# Reading side-chain swaps in a minibinder against TusC

TusC is a subunit of a bacterial sulfurtransferase complex. The site considered here combines a largely hydrophobic helical face bordered by acidic residues, a second helix near the C-terminus, and the final strand, which offers backbone hydrogen bonds.

Target sequence: MKNIAVIFNHPPHGTSCGRETLDLALALSDINQISVFFINSGVINLLKNQQPDKILMRDYISTFSMLSLYDITNVYVCADALLALNITASELVIDAQAMTKIEMAKLLSKHDAIINI

Starting binder, 71 residues: SREERRRRFLERFLEEAETSPHGEAAEAAGRFLLRMLDGDENAEALARPYREEDFLSGKLDPRYYVYIYNN

Predicted structure:
Amino acid sequence: MKNIAVIFNHPPHGTSCGRETLDLALALSDINQISVFFINSGVINLLKNQQPDKILMRDYISTFSMLSLYDITNVYVCADALLALNITASELVIDAQAMTKIEMAKLLSKHDAIINI
Amino acid sequence: SREERRRRFLERFLEEAETSPHGEAAEAAGRFLLRMLDGDENAEALARPYREEDFLSGKLDPRYYVYIYNN
């Protein structure tokens, strides 16, 4: 069992990077401690009331609201990114812990592996 | 078994990544994770060391690398 940090650094639309990252996190969550970090445009993945264009994208977006069912309870969101995008905590689909980029940098160093796709 | 299901999932993930225009980073991450699951010490040689200053300055390259911090 390892402590693995997974970084979401991309918005939900325009790339498949976020879906691939999510699939990896879910696959590893059975036997590893997964912590997820949303930075930069990645924080957009957590916004309520998104209107995805495709059924598969709809399933992707809805999965973030159910991370606790996969035992992924360590969910962190960059406070600097939220401020830059004018997003408040009440607009997020889950109760993510906001922290500064400096706090995230220190927390990331405590993990056995960091996945940044 | 659970381990067999995880391995099959990662193997299929790698197959899809090979044909994806965004798949190089996902393939690298998937191959690294399969080797870590197998206890392969050489997998750590493929990773780059994590440095806080690289994260803070935005110099972590998200497209091609898995980062590992070893104490």

All structures and binding effects described here were predicted by computation, not measured in a laboratory.

Binder helices 1 and 2 covered the target face from E20 to I31, helix 3 met the helix around target A105, and the binder's tail followed target A113 to I117. Each variant was compared with its parent, the best design up to that point. Swaps always refer to binder residues.

## 1. F55W and L56E

When F55W and L56E were introduced, the prediction was looser binding. In helix 3, F55 had nestled among target I39, K101, M104, A105 and L108, while L56 lay against K101, I102 and A105. The variant could not be placed reliably on the target. Tryptophan may have been too bulky, or glutamate poorly suited to a nonpolar contact.

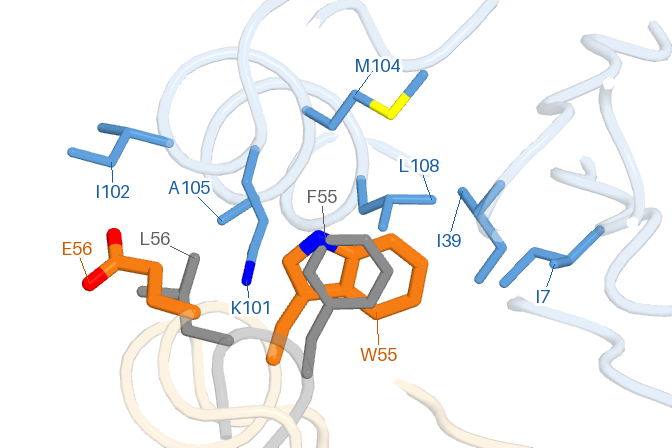
F55W and L56E near target I39, K101, I102 and L108, with old side chains gray, new ones orange and target residues blue. Each close-up shows one of several predicted models, with close polar atoms joined by dashes; the text follows the consensus of the predictions, so the two can differ.

## 2. E16R and Y65G

The E16R/Y65G form was predicted to grip the target far more tightly. In the tail, Y65 had only grazed target N116, whereas G65 made a backbone-to-backbone hydrogen bond with it, perhaps helped by glycine's flexibility. In helix 1, E16 had lacked a steady partner and R16 just reached target D23. Binder F32 also gained contact with target A113. Neither swap was tested alone, and both passed into the new parent.

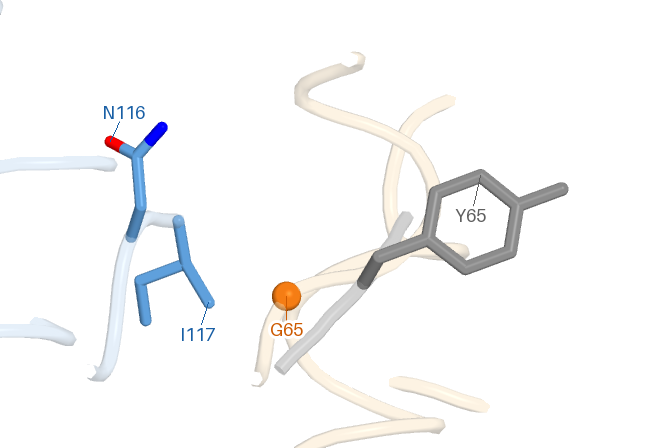
Y65G beside target N116 and I117.

## 3. A29F, G65F, Y67L and Y69S

In the calculations, this variant performed far worse than the parent. F29 in helix 2 pressed against target L24, I115 and I117, which alanine had only skimmed. The tail kept its backbone bonds and added a hydrogen bond from S69 to target S109. Despite other gains, binder A25 and F32 lost their hold on target I117 and A113. The ring at 29 may have displaced helix 2, though no swap could be singled out.

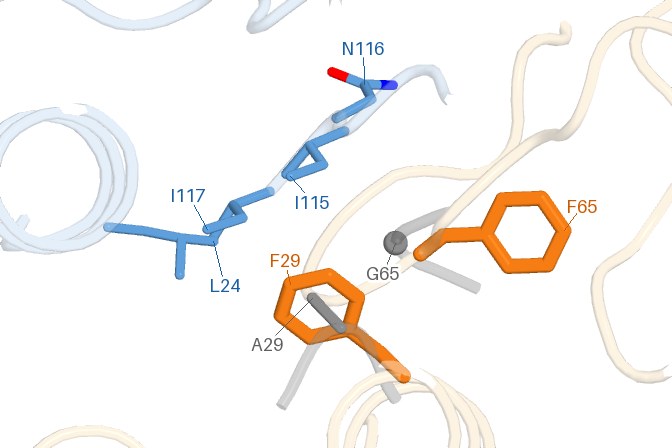
A29F and G65F with target L24, I115, N116 and I117.

## 4. L33G and F55I

In this model, L33G and F55I appeared to leave the binder worse at binding. L33 in helix 2 had covered target L24, L28 and I115, but glycine scarcely reached L28. Of the pocket that F55 had filled, I55 retained only target L108. Both swaps removed hydrophobic contact, a likely cause of the decline.

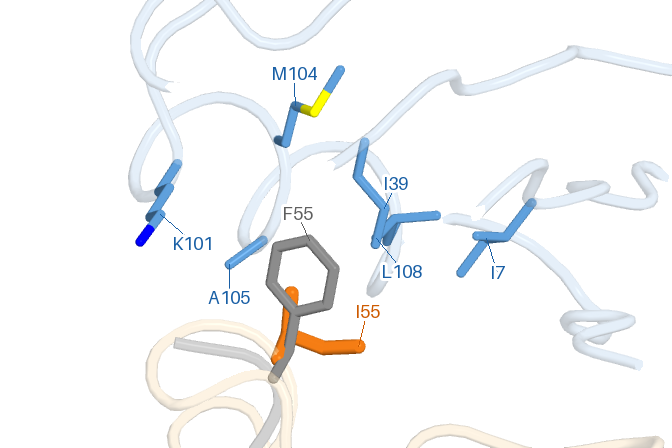
F55I among target I39, K101, M104, A105 and L108.

## 5. R6N, F9L, L33I and V66L

Introducing these four swaps gave much looser predicted binding. In helix 1, N6 touched target A27 but lacked arginine's salt bridge to D30 and contact with I31. L9 only brushed target A27, where phenylalanine had spanned D23, L24 and A27. I33 kept only target L28, and L66 remained marginal, like the valine before it. A new salt bridge from binder R16 to target D23 apparently could not offset the thinner coverage.

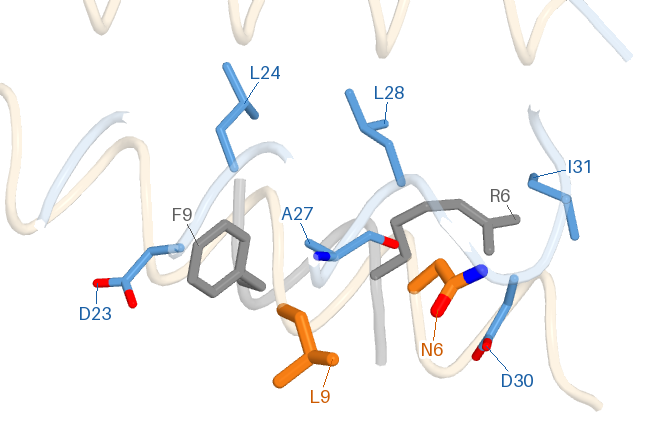
R6N and F9L facing target D23, L24, A27, D30 and I31.

## 6. Y67M

The Y67M form was computed to grip about as tightly as the parent. Both residues made the tail's backbone hydrogen bond with target I114, and methionine also leaned against that residue. This suggested that the backbone mattered more here than the aromatic ring. The parent kept Y67.

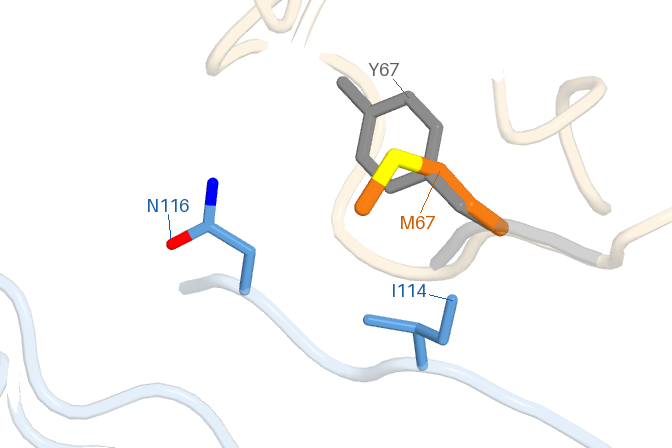
Y67M alongside target I114 and N116.

## 7. A25E

Against the target, the A25E variant was predicted to perform worse than the parent. Both side chains reached from helix 2 to target I117, so the contacts alone did not explain the result. One possibility was the cost of placing a negative charge against a hydrophobic residue.

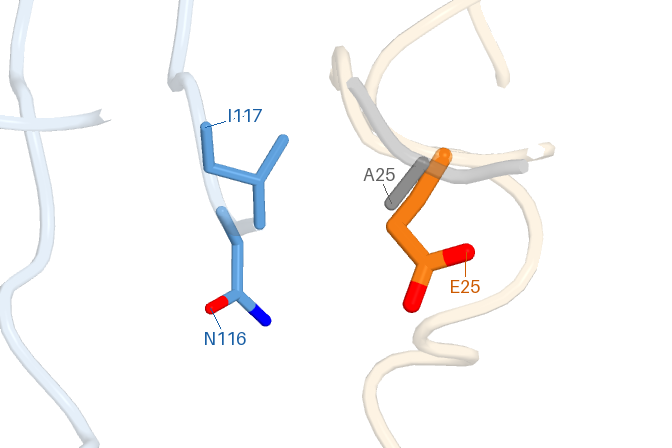
A25E near target N116 and I117.

## 8. R2K

As modelled, R2K left the binder no better or worse at binding. At the start of helix 1, arginine and lysine each made only glancing contact with target D30. Keeping the same charge at the edge of an interface often changes little. The swap was not adopted here.

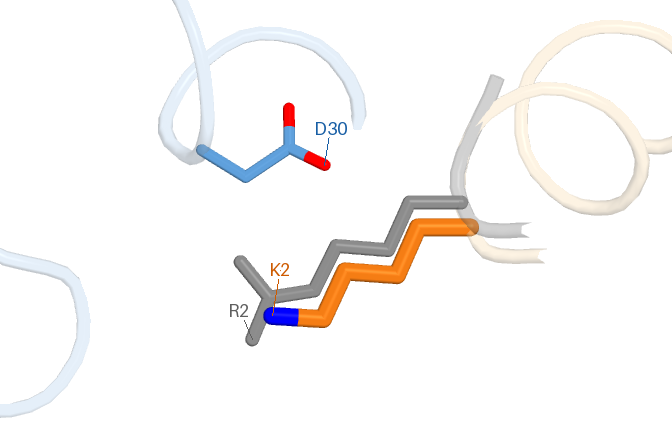
R2K near target D30.

## 9. F32Y, Y50T, F55W and L60Y

With these swaps introduced, predicted binding was much looser. In the parent, F32 had met target A113, Y50 had covered L108, S109 and I114, F55 had filled its pocket, and L60 had grazed N116. No dependable arrangement of the new complex emerged. Both variants containing F55W shared that problem, which cast suspicion on tryptophan without isolating it.

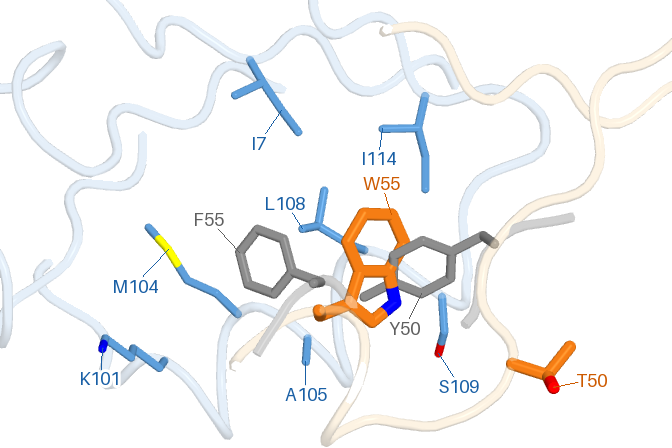
F55W and Y50T with target M104, A105, L108, S109 and I114.

## 10. E52L and Y67I

The E52L/Y67I form was expected to grip less tightly. L52 in helix 3 touched target A105 and K106 just as glutamate had, and I67 preserved the backbone bond to target I114. These unchanged contacts offered no explanation.

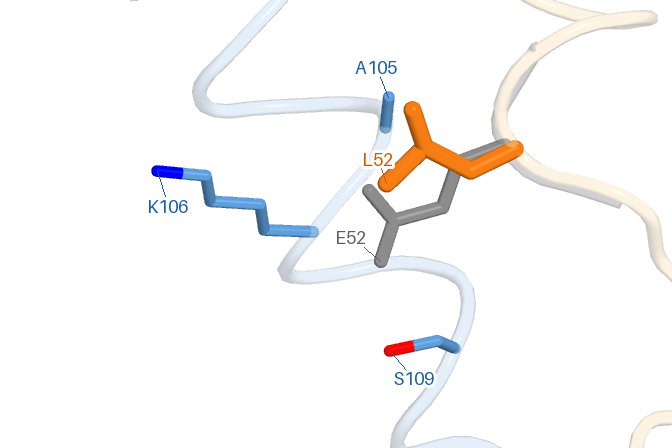
E52L beside target A105, K106 and S109.

## 11. L10K and F13Y

The L10K/F13Y variant performed far worse than the parent in the prediction. K10 lost leucine's faint contact with target L24, while Y13 kept L24 but lost E20. Binder R6 also gave up its salt bridge to target D30, although R16 gained one to D23. Added polarity near the hydrophobic L24 may have shifted helix 1.

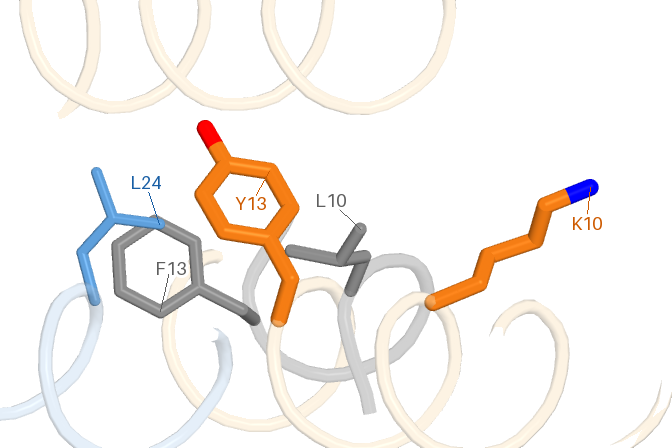
F13Y and L10K near target L24, with the old binder laid onto the new pose.

## 12. I68Y

In this model, I68Y appeared to weaken binding. In the tail, isoleucine had hardly reached target D112, whereas tyrosine rested against it. The added contact did not account for the decline, though covering an aspartate with a ring may cost it favorable contact with water.

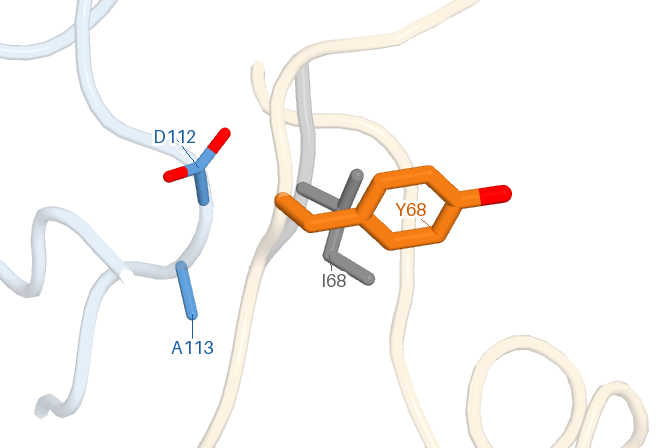
I68Y next to target D112 and A113.

## 13. E52D, L60Q, G65S and I68M

Introducing this set loosened computed binding. Q60 gained a hydrogen bond to target N116, S65 kept its backbone bond and touched I117, and M68 met A113. However, the shorter D52 lost target K106, and binder Y50 lost both its hydrogen bond to target A105 and its contact with S109. Losses along that target helix may have outweighed the gains in the tail.

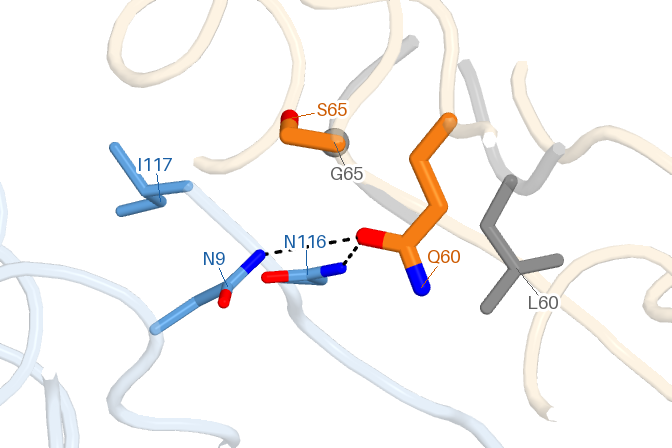
G65S and L60Q with target N9, N116 and I117.

## 14. A26M

The A26M form was predicted to grip more tightly. From helix 2, the parent's alanine had touched only target I117, while methionine reached E20 as well. Binder F13 gained contact with target I117, and R16 formed a salt bridge with target E20. The long, flexible side chain plausibly filled spare room and helped its neighbors settle. This variant became the parent.

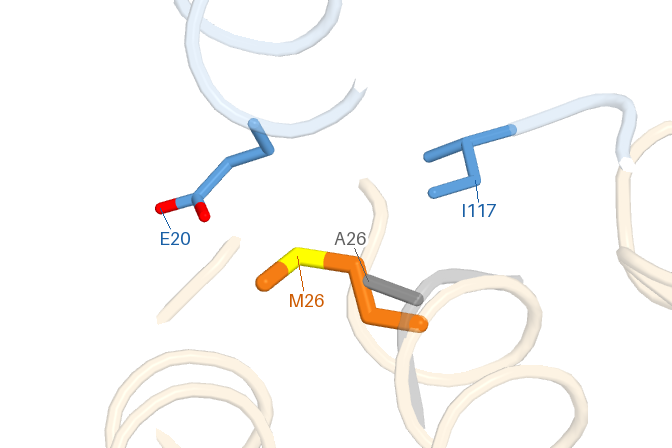
A26M with target E20 and I117.

## 15. R2K, R6L, Y50F and E52F

Against the modelled target, this variant performed better than the parent. Binder K2 now met target I31, and L6 added L28 to arginine's contacts with A27 and I31. Binder R5 took over the salt bridge to target D30.

In the loop before helix 3, F50 lost tyrosine's hydrogen bond but lay against target A105, L108 and I114. F52 kept target A105 and K106 and added S109. Broader hydrophobic coverage probably helped, although individual contributions were not separated. All four swaps entered the new parent.

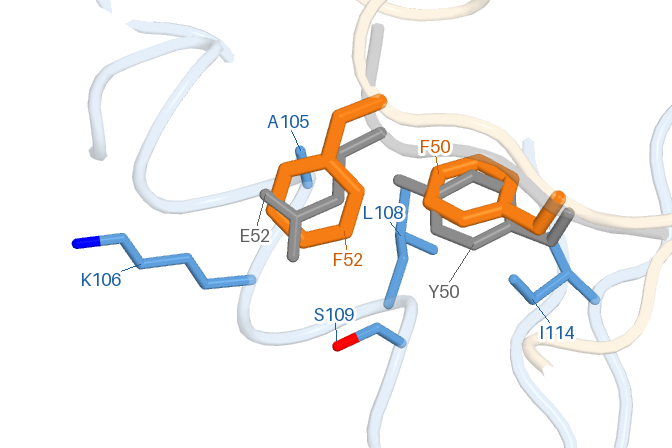
Y50F and E52F against target A105, K106, L108, S109 and I114.

## 16. M36W

In the model, M36W left binding about where it was. In helix 2, tryptophan kept methionine's contacts with target K2 and I4 and added D112 and A113, while binder H22 lost a hydrogen bond to target T15. These changes may have cancelled out, and the parent kept M36.

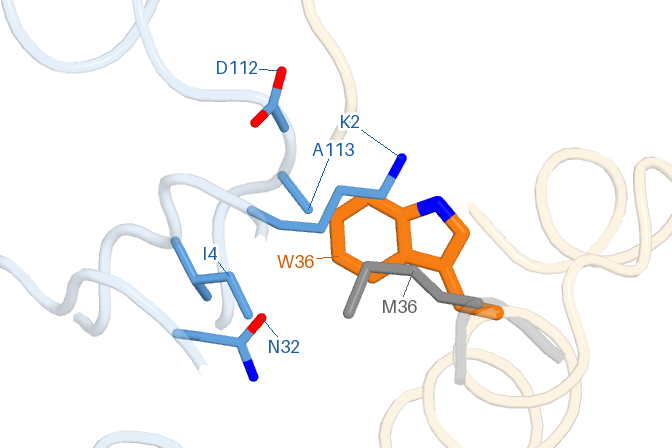
M36W among target K2, I4, D112 and A113.

## 17. F13K and G58Y

When F13K and G58Y were introduced, predicted binding loosened. K13 exchanged phenylalanine's contacts with target L24 and I117 for salt bridges to E20 and D23. Loop residue Y58 touched target N40 and hydrogen-bonded to K101, which glycine had only brushed. Meanwhile, binder R16 and M26 both lost target E20. The new polar interactions apparently did not repay those they displaced.

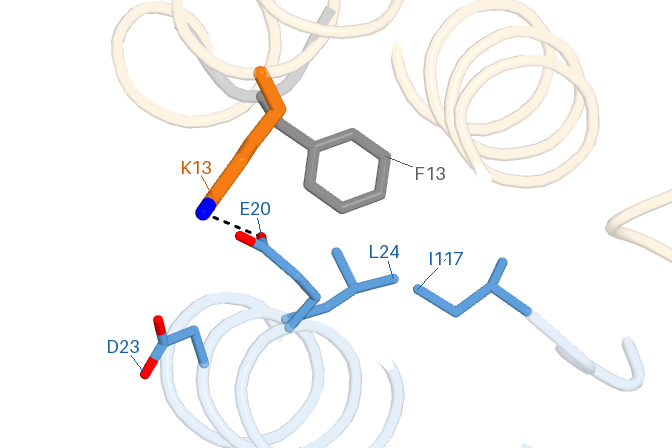
F13K with target E20, D23, L24 and I117.

## What TusC wants from a binder

Variant 15 was the best design overall, carrying R2K, R6L, E16R, A26M, Y50F, E52F and Y65G. Its predicted binding was far better than that of the starting design, and its interface was modelled with confidence.

Final sequence: SKEERLRRFLERFLERAETSPHGEAMEAAGRFLLRMLDGDENAEALARPFRFEDFLSGKLDPRYGVYIYNN

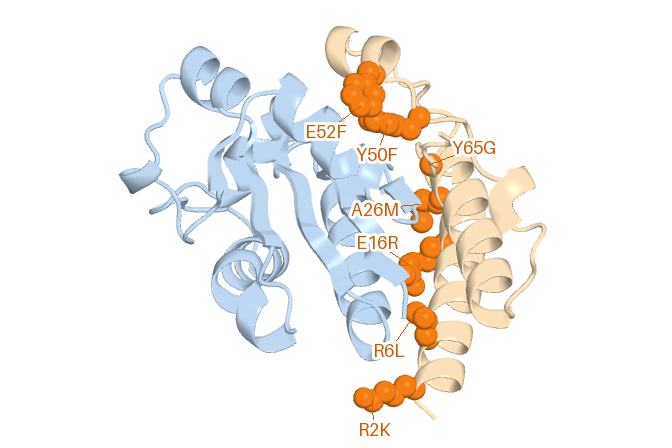
The final complex, with the target pale blue, the binder pale orange and side chains that differ from the start as orange spheres.

The predictions favored a hydrophobic core, with binder L6, F9, F13 and L33 covering target L24, A27, L28 and I31. Methionine at binder position 26, spanning target E20 and I117, was the only swap to improve the design on its own. Positive charge suited the acidic border, where binder R5 and R16 paired with target D30 and E20.

Around target A105 and L108, the favored design placed phenylalanines at binder positions 50, 52 and 55, with L56 beside them on target K101 and I102. Along the target's final strand and loop, it used backbone hydrogen bonds from binder G65 and Y67 to N116 and I114. Methionine was tolerated at 67, as was tryptophan at 36.

The predictions argued directly against glutamate at binder position 25 and tyrosine at 68. Less certainly, because those swaps came in groups, they discouraged resizing F55, enlarging A29, replacing G65, weakening the contacts of F9 or L33, and making position 13 more polar. Extra contacts alone were a poor guide, since several variants gained them and still ranked below their parent.